Target, an MPN domain-containing protein from unclassified Theionarchaea: MFLNQEQFRVILLDSKKRLIRTCIVSIGSLNAATVHPRDVYRPAITYGAASLILVHNHPSGDPTPSDQDILLAQQLYMCGSILDITVSDHAIIGTEGFVCLKEQELI

Starting antibody Fv: VH: QVQLVQSGAEVKKPGASVKVSCKASGYIFLIGYLHWVRQAPGQGLEWIGKIEVLEVDTHFNQKFEDRATLTVDRSTSTVYMELSSLRSEDTAVYYCAKIGSVRSHYWGQGTTVTVSS VL: DIQMTQSPSSLSASVGDRVTITCRTSGNVGKYLAWYQQKPGKAPKLLIYNANNLADAVPSRFSGSGSGTDYTLTISSLQPEDFATYYCQHTYGSPSTFGGGTKVEIK

Predicted starting complex, target first:
Amino acid sequence: MFLNQEQFRVILLDSKKRLIRTCIVSIGSLNAATVHPRDVYRPAITYGAASLILVHNHPSGDPTPSDQDILLAQQLYMCGSILDITVSDHAIIGTEGFVCLKEQELI
Amino acid sequence: QVQLVQSGAEVKKPGASVKVSCKASGYIFLIGYLHWVRQAPGQGLEWIGKIEVLEVDTHFNQKFEDRATLTVDRSTSTVYMELSSLRSEDTAVYYCAKIGSVRSHYWGQGTTVTVSS
Amino acid sequence: DIQMTQSPSSLSASVGDRVTITCRTSGNVGKYLAWYQQKPGKAPKLLIYNANNLADAVPSRFSGSGSGTDYTLTISSLQPEDFATYYCQHTYGSPSTFGGGTKVEIK
């Protein structure tokens, strides 16, 4: 697993919350310009996902979300609601911990 | 910037209902939770419940579950908290708040509800 | 449901004293714990989020610590403006609950 750059992944789940697969969506600087909703939802639709979990890392090791992280997460969360493919959570992975944006009520 | 503006003070008789509004601006109204908290005179903070607007997902303190209702009007970006079967002990300041494990919290100005015979 | 036990319920201290307030949770809240200051007639003001992070514009004499089920708020050198009631709150899931409060009176 390559962790010295930001990677954005999607975990696809079926209607019983079982793992369908994990897809890498983007590598490098993450924001709304580099993570496009279609790249998240194309595989979700293709594989028939009922829900998904979003995951990305911070190479700094600090899982604290930036304003851009929050904006991107909110955009993707709203897309999921429209498509009826629920975003169950969005995790930001650091060296010693993680932050779950849905649990923190940011999405 | 986030603003939460609540409706004005209410005076009610025992047995009546009160409906307090909280108009939100400065964030994406559909995302996250809006919380309701009250504080009776000289007492501590008491969590009533929360609502996520997008899924209309509500959670309540067990104490209020039978009397409290949270609703939303998406067209006006407003959440409503209704408390029924009012008693004198429901006299309190009622707050809406955007809170959680985050660096900035936002509280409405509070709505005083007085229940007197 | 996670219950919050805050102690002491009140205390009196002199300017310059070190004050420690504790909050014990009935279950692990994963450092999703906030501390508030409230003065009469005002809405609560956030002091500490995520157990040990100082909120914006809060003086450095305030600090938080703890993990699991045991958390503390410390005021290293009490000032006259710190006369207030202090509350802990967990923000881990639902329901979210507040501690009973600690009233700090200056001698």

Numbering is sequential along each chain. Antibody residues are marked VH or VL, and a swap sharing a label belongs to the same chain.

The site has two parts. Target Q74, Y77, M78 and S81 form a helical face, met by CDR-H1 and CDR-H2. Near the target's C-terminus, K102 to Q104 are helical and E105 to I107 form a loop, offering charges and hydrogen-bonding groups. All structures and outcomes here come from computer prediction, with nothing measured in the laboratory. Each variant is compared with the reference, the best design so far.

## Variant 1: VH Y33E and R103N

VH Y33 in CDR-H1 lies against target E105, and VH R103 in CDR-H3 forms a salt bridge with target D67. Swapping both decreases predicted affinity. The variant cannot be placed reliably, but an acid beside E105 and the removal of D67's partner are both plausible costs.

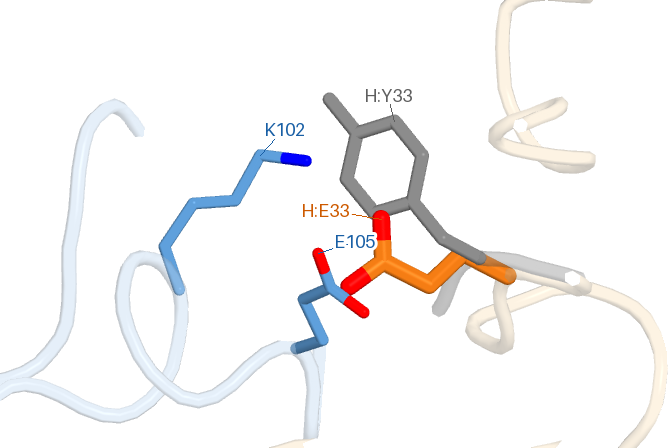
VH Y33E is overlaid on the reference pose near target K102 and E105, with the old side chain gray, the new one orange and target residues blue. Dashes in these pictures mark polar contacts in a single prediction; some don't hold up in repeat predictions, and the text doesn't count them.

## Variant 2: VH Y33T and H35Y

Both CDR-H1 residues meet target E105, VH Y33 through packing and VH H35 through a hydrogen bond. The pair is predicted to be damaging. Its binding mode is uncertain, though shrinking one neighbor while enlarging the other may distort the pocket around E105.

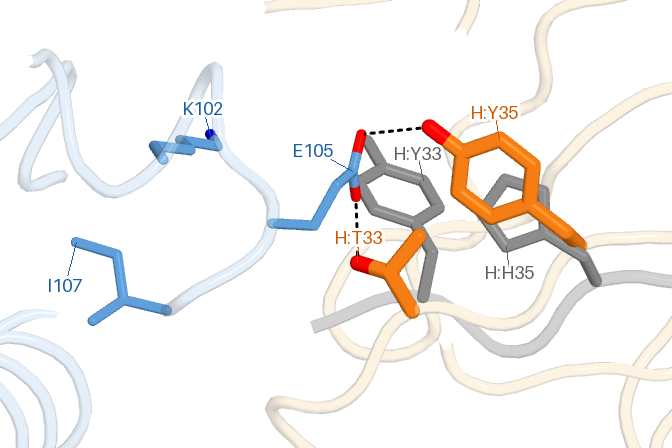
VH Y33T and H35Y are shown with target K102, E105 and I107.

## Variant 3: VH I31L and L54I

VH I31 rests on target Q74, Y77 and M78, and VH L54 on Y77 and S81. Predicted affinity decreases, and no dependable pose emerges. Since these swaps only move a branch point, the helical face may be sensitive to shape at one or both positions.

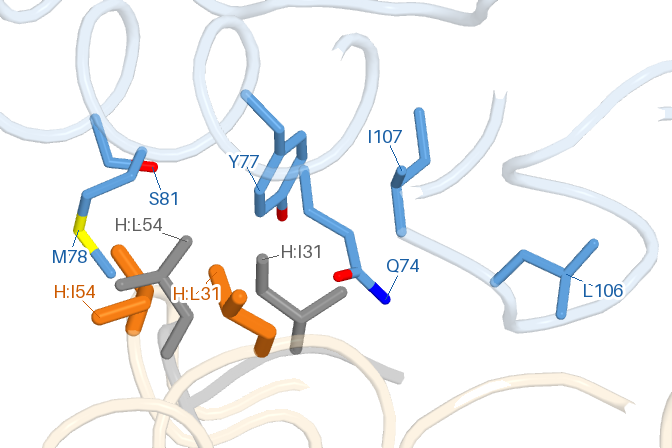
VH I31L and L54I appear with target Q74, Y77, M78 and S81.

## Variant 4: VH I31M and I99L

VH I31 again starts against target Q74, Y77 and M78, while VH I99 in CDR-H3 just grazes E105. This combination is predicted to be advantageous and becomes the reference. Both new residues keep the same partners, so the contacts leave the gain unexplained. Flexible methionine may fit the helix better, but its effect is not isolated.

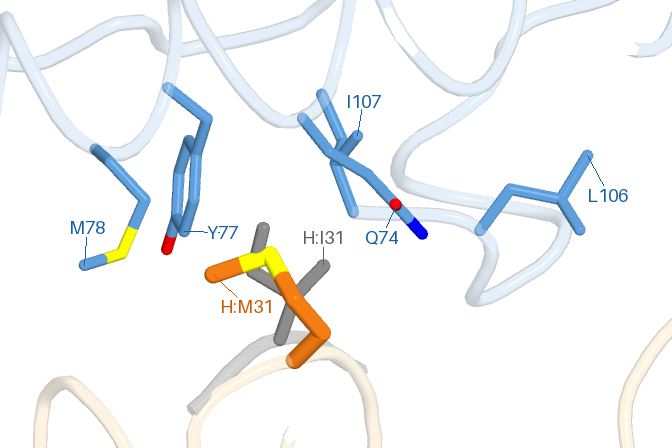
VH I31M is shown beside target Q74, Y77 and M78.

## Variant 5: VH L54H and VL N50Q

VH L54 now covers target Y77, M78 and S81, and VL N50 in CDR-L2 brushes Q104. Predicted affinity decreases. The model settles on no clear arrangement, although a polar ring may be a poor substitute for leucine on this largely hydrophobic patch.

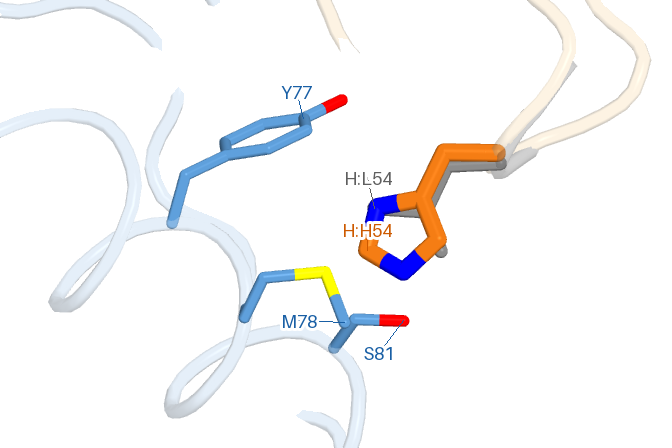
VH L54H is overlaid on the reference pose at target Y77, M78 and S81.

## Variant 6: VH S101G

VH S101 in CDR-H3 sits against target Q104. Removing its side chain increases predicted affinity, and the swap is carried forward. The backbone of VH G101 now hydrogen-bonds to Q104, including its main chain. VL N50 also bonds to Q104, and VL Y32 settles against target E103. Glycine's small size and flexibility probably allow a closer approach.

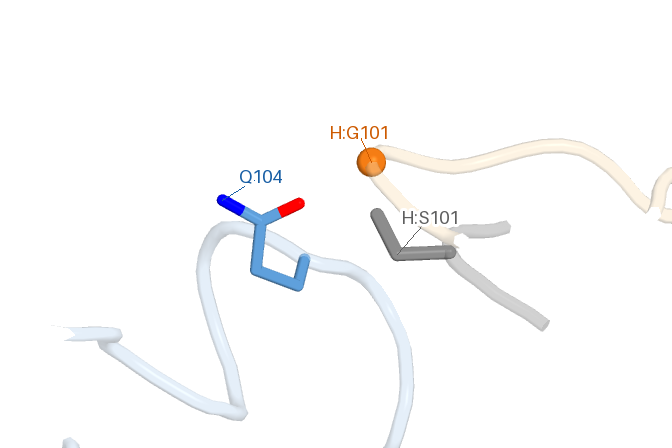
VH S101G is shown next to target Q104.

## Variant 7: VH E55D and VL Y32F

VH E55 in CDR-H2 hydrogen-bonds to target S81, while VL Y32 in CDR-L1 both contacts and hydrogen-bonds to E103. Predicted affinity decreases sharply, with no trustworthy pose. Aspartate may be too short to reach S81, and phenylalanine lacks tyrosine's hydroxyl, but the two effects cannot be separated here.

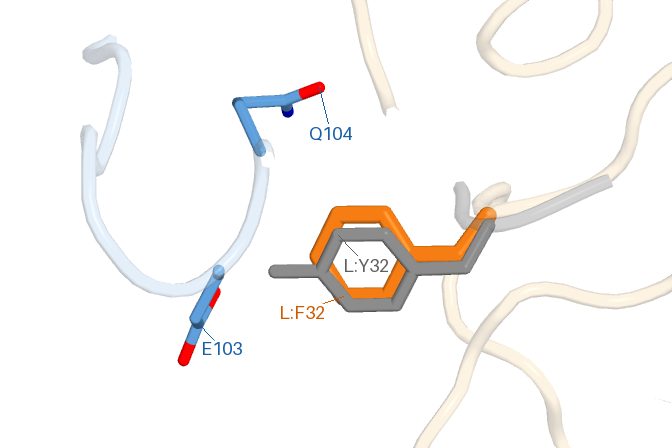
VL Y32F is overlaid on the reference pose near target E103 and Q104.

## Variant 8: VH L54Q and G101K

VH L54 covers target Y77, M78 and S81, and VH G101 bonds through its backbone to Q104. These swaps are predicted to be damaging. VH Q54 gains a hydrogen bond to S81 but loses M78, and VH E55 loses its own bond to S81. VH K101 bonds to the target E103 backbone and touches Q104, without glycine's bonds. The new polar contacts apparently fail to repay the losses.

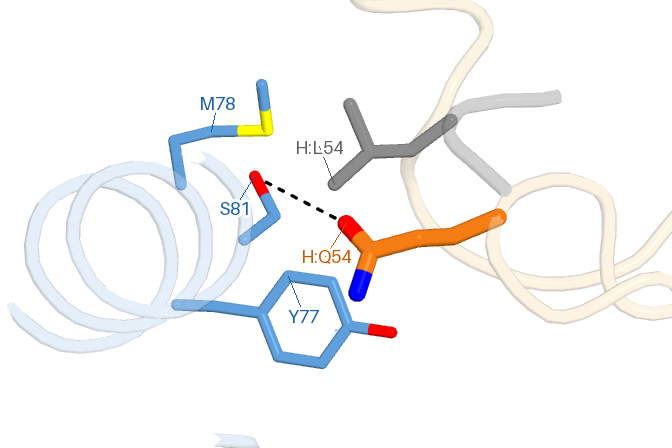
VH L54Q appears with target Y77, M78 and S81.

## Variant 9: VL Y32S

VL Y32 lies against target E103 and hydrogen-bonds to it. Serine is predicted to be tolerated, with affinity about unchanged, and the reference stays. VL S32 hardly reaches E103, and VH G101 loses a bond to Q104. The tyrosine thus seems dispensable, which casts suspicion on VH E55D in variant 7, although phenylalanine need not behave like serine.

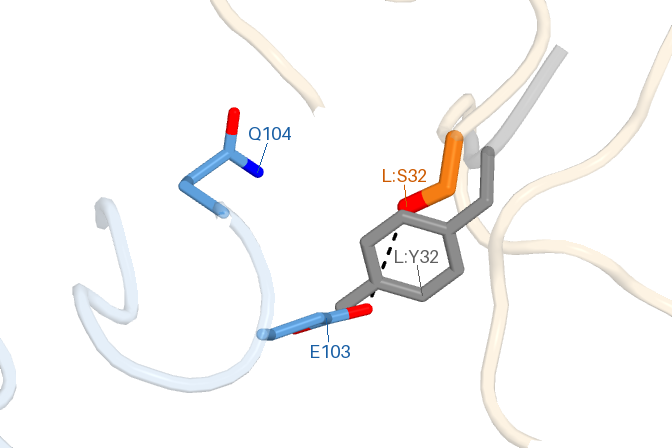
VL Y32S is shown with target E103 and Q104.

## Variant 10: VH K98N and G100L

In CDR-H3, VH K98 lightly touches target E105, and VH G100 skims Q104 and E105. A large decrease in predicted affinity follows. The complex is too uncertain to read, but leucine may crowd the loop, while asparagine removes a positive charge near E105.

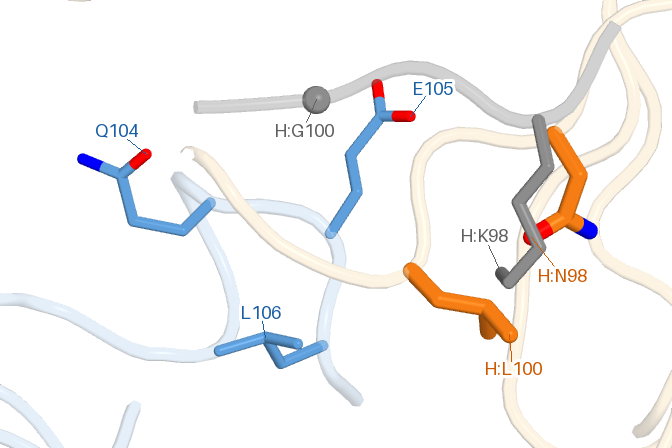
VH K98N and G100L are overlaid on the reference pose by target Q104, E105 and L106.

## Variant 11: VH L54V

VH L54 spans target Y77, M78 and S81. This single swap decreases predicted affinity. Valine keeps Y77 and S81 but loses M78, and the bond from VH E55 to S81 disappears. Gains elsewhere, including the VH R103 bridge to target D67, do not compensate. Leucine's reach and shape probably matter, consistent with every variant at this position.

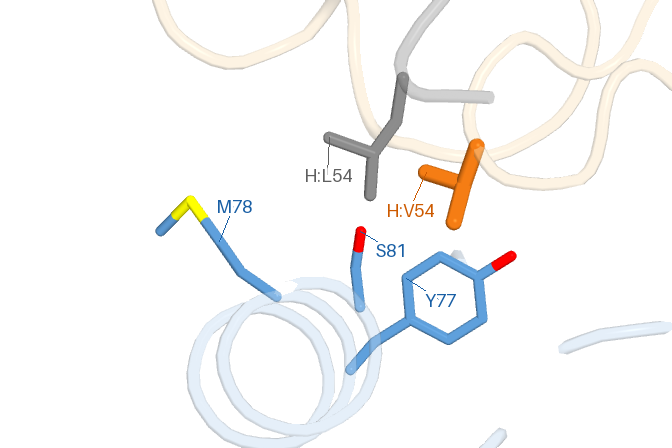
VH L54V is shown against target Y77, M78 and S81.

## Variant 12: VH D57E and V102S

VH D57 in CDR-H2 has no stable partner, and VH V102 in CDR-H3 leans on target L106. Predicted affinity increases, and both swaps join the reference. VH E57 forms a salt bridge with target K102, while VH S102 largely lets go of L106. Glutamate's extra reach is a likely explanation, though neither swap is tested alone.

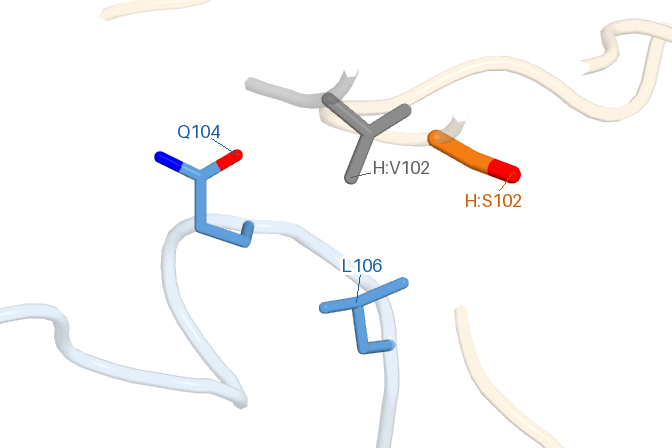
VH V102S appears near target Q104 and L106.

## Variant 13: VH K50Y

VH K50 in CDR-H2 forms a salt bridge with target E105. Tyrosine here is predicted to be damaging. It finds no lasting contact, and although VH M31 and Y33 gain contacts with target I107, E105 apparently needs its positive partner more.

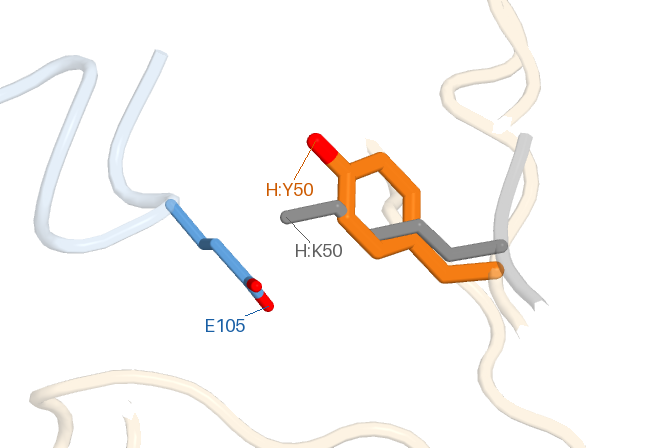
VH K50Y is shown with target E105.

## Variant 14: VH G32M and H35Y

VH G32 in CDR-H1 grazes target E105 and I107, and VH H35 hydrogen-bonds to E105. Predicted affinity decreases. VH Y35 keeps that bond and adds packing, but VH M32 finds no partner, and the bridge from VH E57 to target K102 breaks. The added bulk may shift the interface. H35Y also features in variant 2, but never alone.

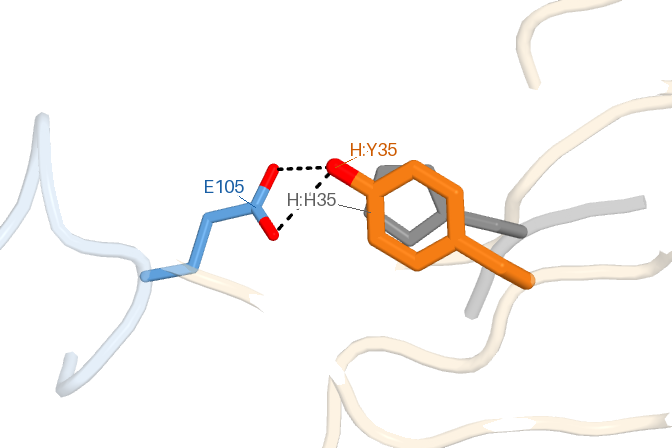
VH H35Y is shown beside target E105.

## Variant 15: VH I28N and E52Q

VH I28 in CDR-H1 no longer has a consistent contact, while VH E52 in CDR-H2 lies against target Y77 and hydrogen-bonds to it. The pair is predicted to be advantageous and is kept. VH N28 brushes target Q74, VH Q52 preserves both interactions, and VH E55 gains packing with Y77, though VL Y32 loses its bond to E103. Neutral glutamine may ease repulsion near VH E55 and E57, but either swap could be responsible.

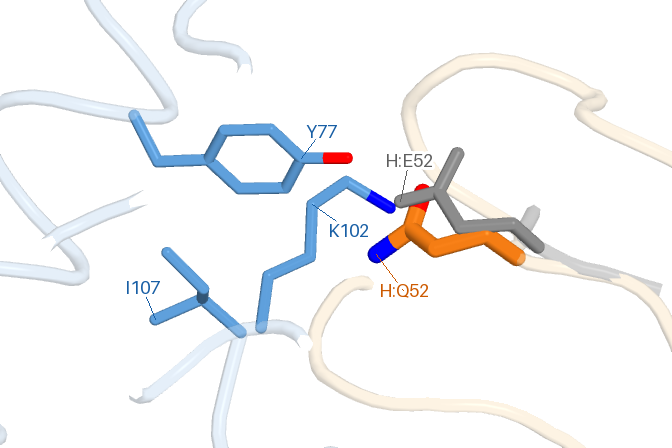
VH E52Q appears with target Y77, K102 and I107.

## The resulting design and its lessons

The best design overall is variant 15: VH: QVQLVQSGAEVKKPGASVKVSCKASGYNFLMGYLHWVRQAPGQGLEWIGKIQVLEVETHFNQKFEDRATLTVDRSTSTVYMELSSLRSEDTAVYYCAKLGGSRSHYWGQGTTVTVSS VL: DIQMTQSPSSLSASVGDRVTITCRTSGNVGKYLAWYQQKPGKAPKLLIYNANNLADAVPSRFSGSGSGTDYTLTISSLQPEDFATYYCQHTYGSPSTFGGGTKVEIK

It carries VH I28N, I31M, E52Q, D57E, I99L, S101G and V102S, with VL unchanged. Its predicted affinity is far higher than at the start, and its interface is modelled with confidence.

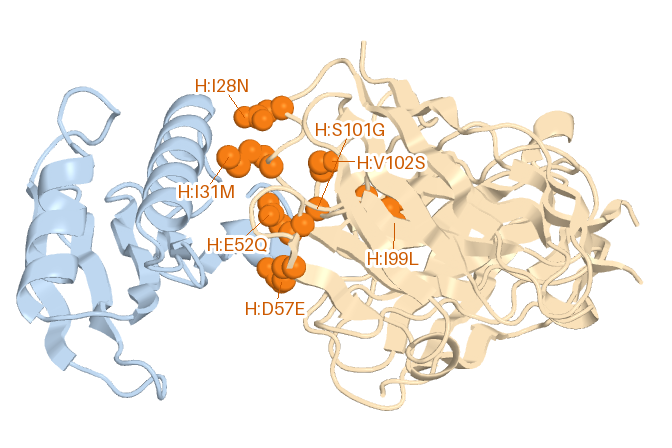
The final complex shows the target in pale blue, the binder in pale orange and the side chains changed from the start as orange spheres.

On the target's helical face, the predictions favor hydrophobic cover of Y77 and M78, supplied by VH M31 and L54, with VH L30 also on M78. Hydrogen bonds complete this patch, from VH Q52 to target Y77 and from VH E55 to target S81.

At the C-terminal stretch, they favor complementary charges and close approach. Target E105 is held by positive VH K50, hydrogen-bonding H35 and aromatic Y33. Target K102 pairs with the long acid VH E57, and target Q104 meets the backbone of glycine at VH 101, supported by VL N50. The ring of VL Y32 and the hydrophobic side chain at VH 102 appear less important.

The clearest things to avoid are shortening VH L54 and losing the charge at VH 50. Paired swaps also argue, less firmly, against bulk at VH 32, 35, 100 and 101, polar residues at VH 54, replacing VH Y33 or K98, and shortening VH E55.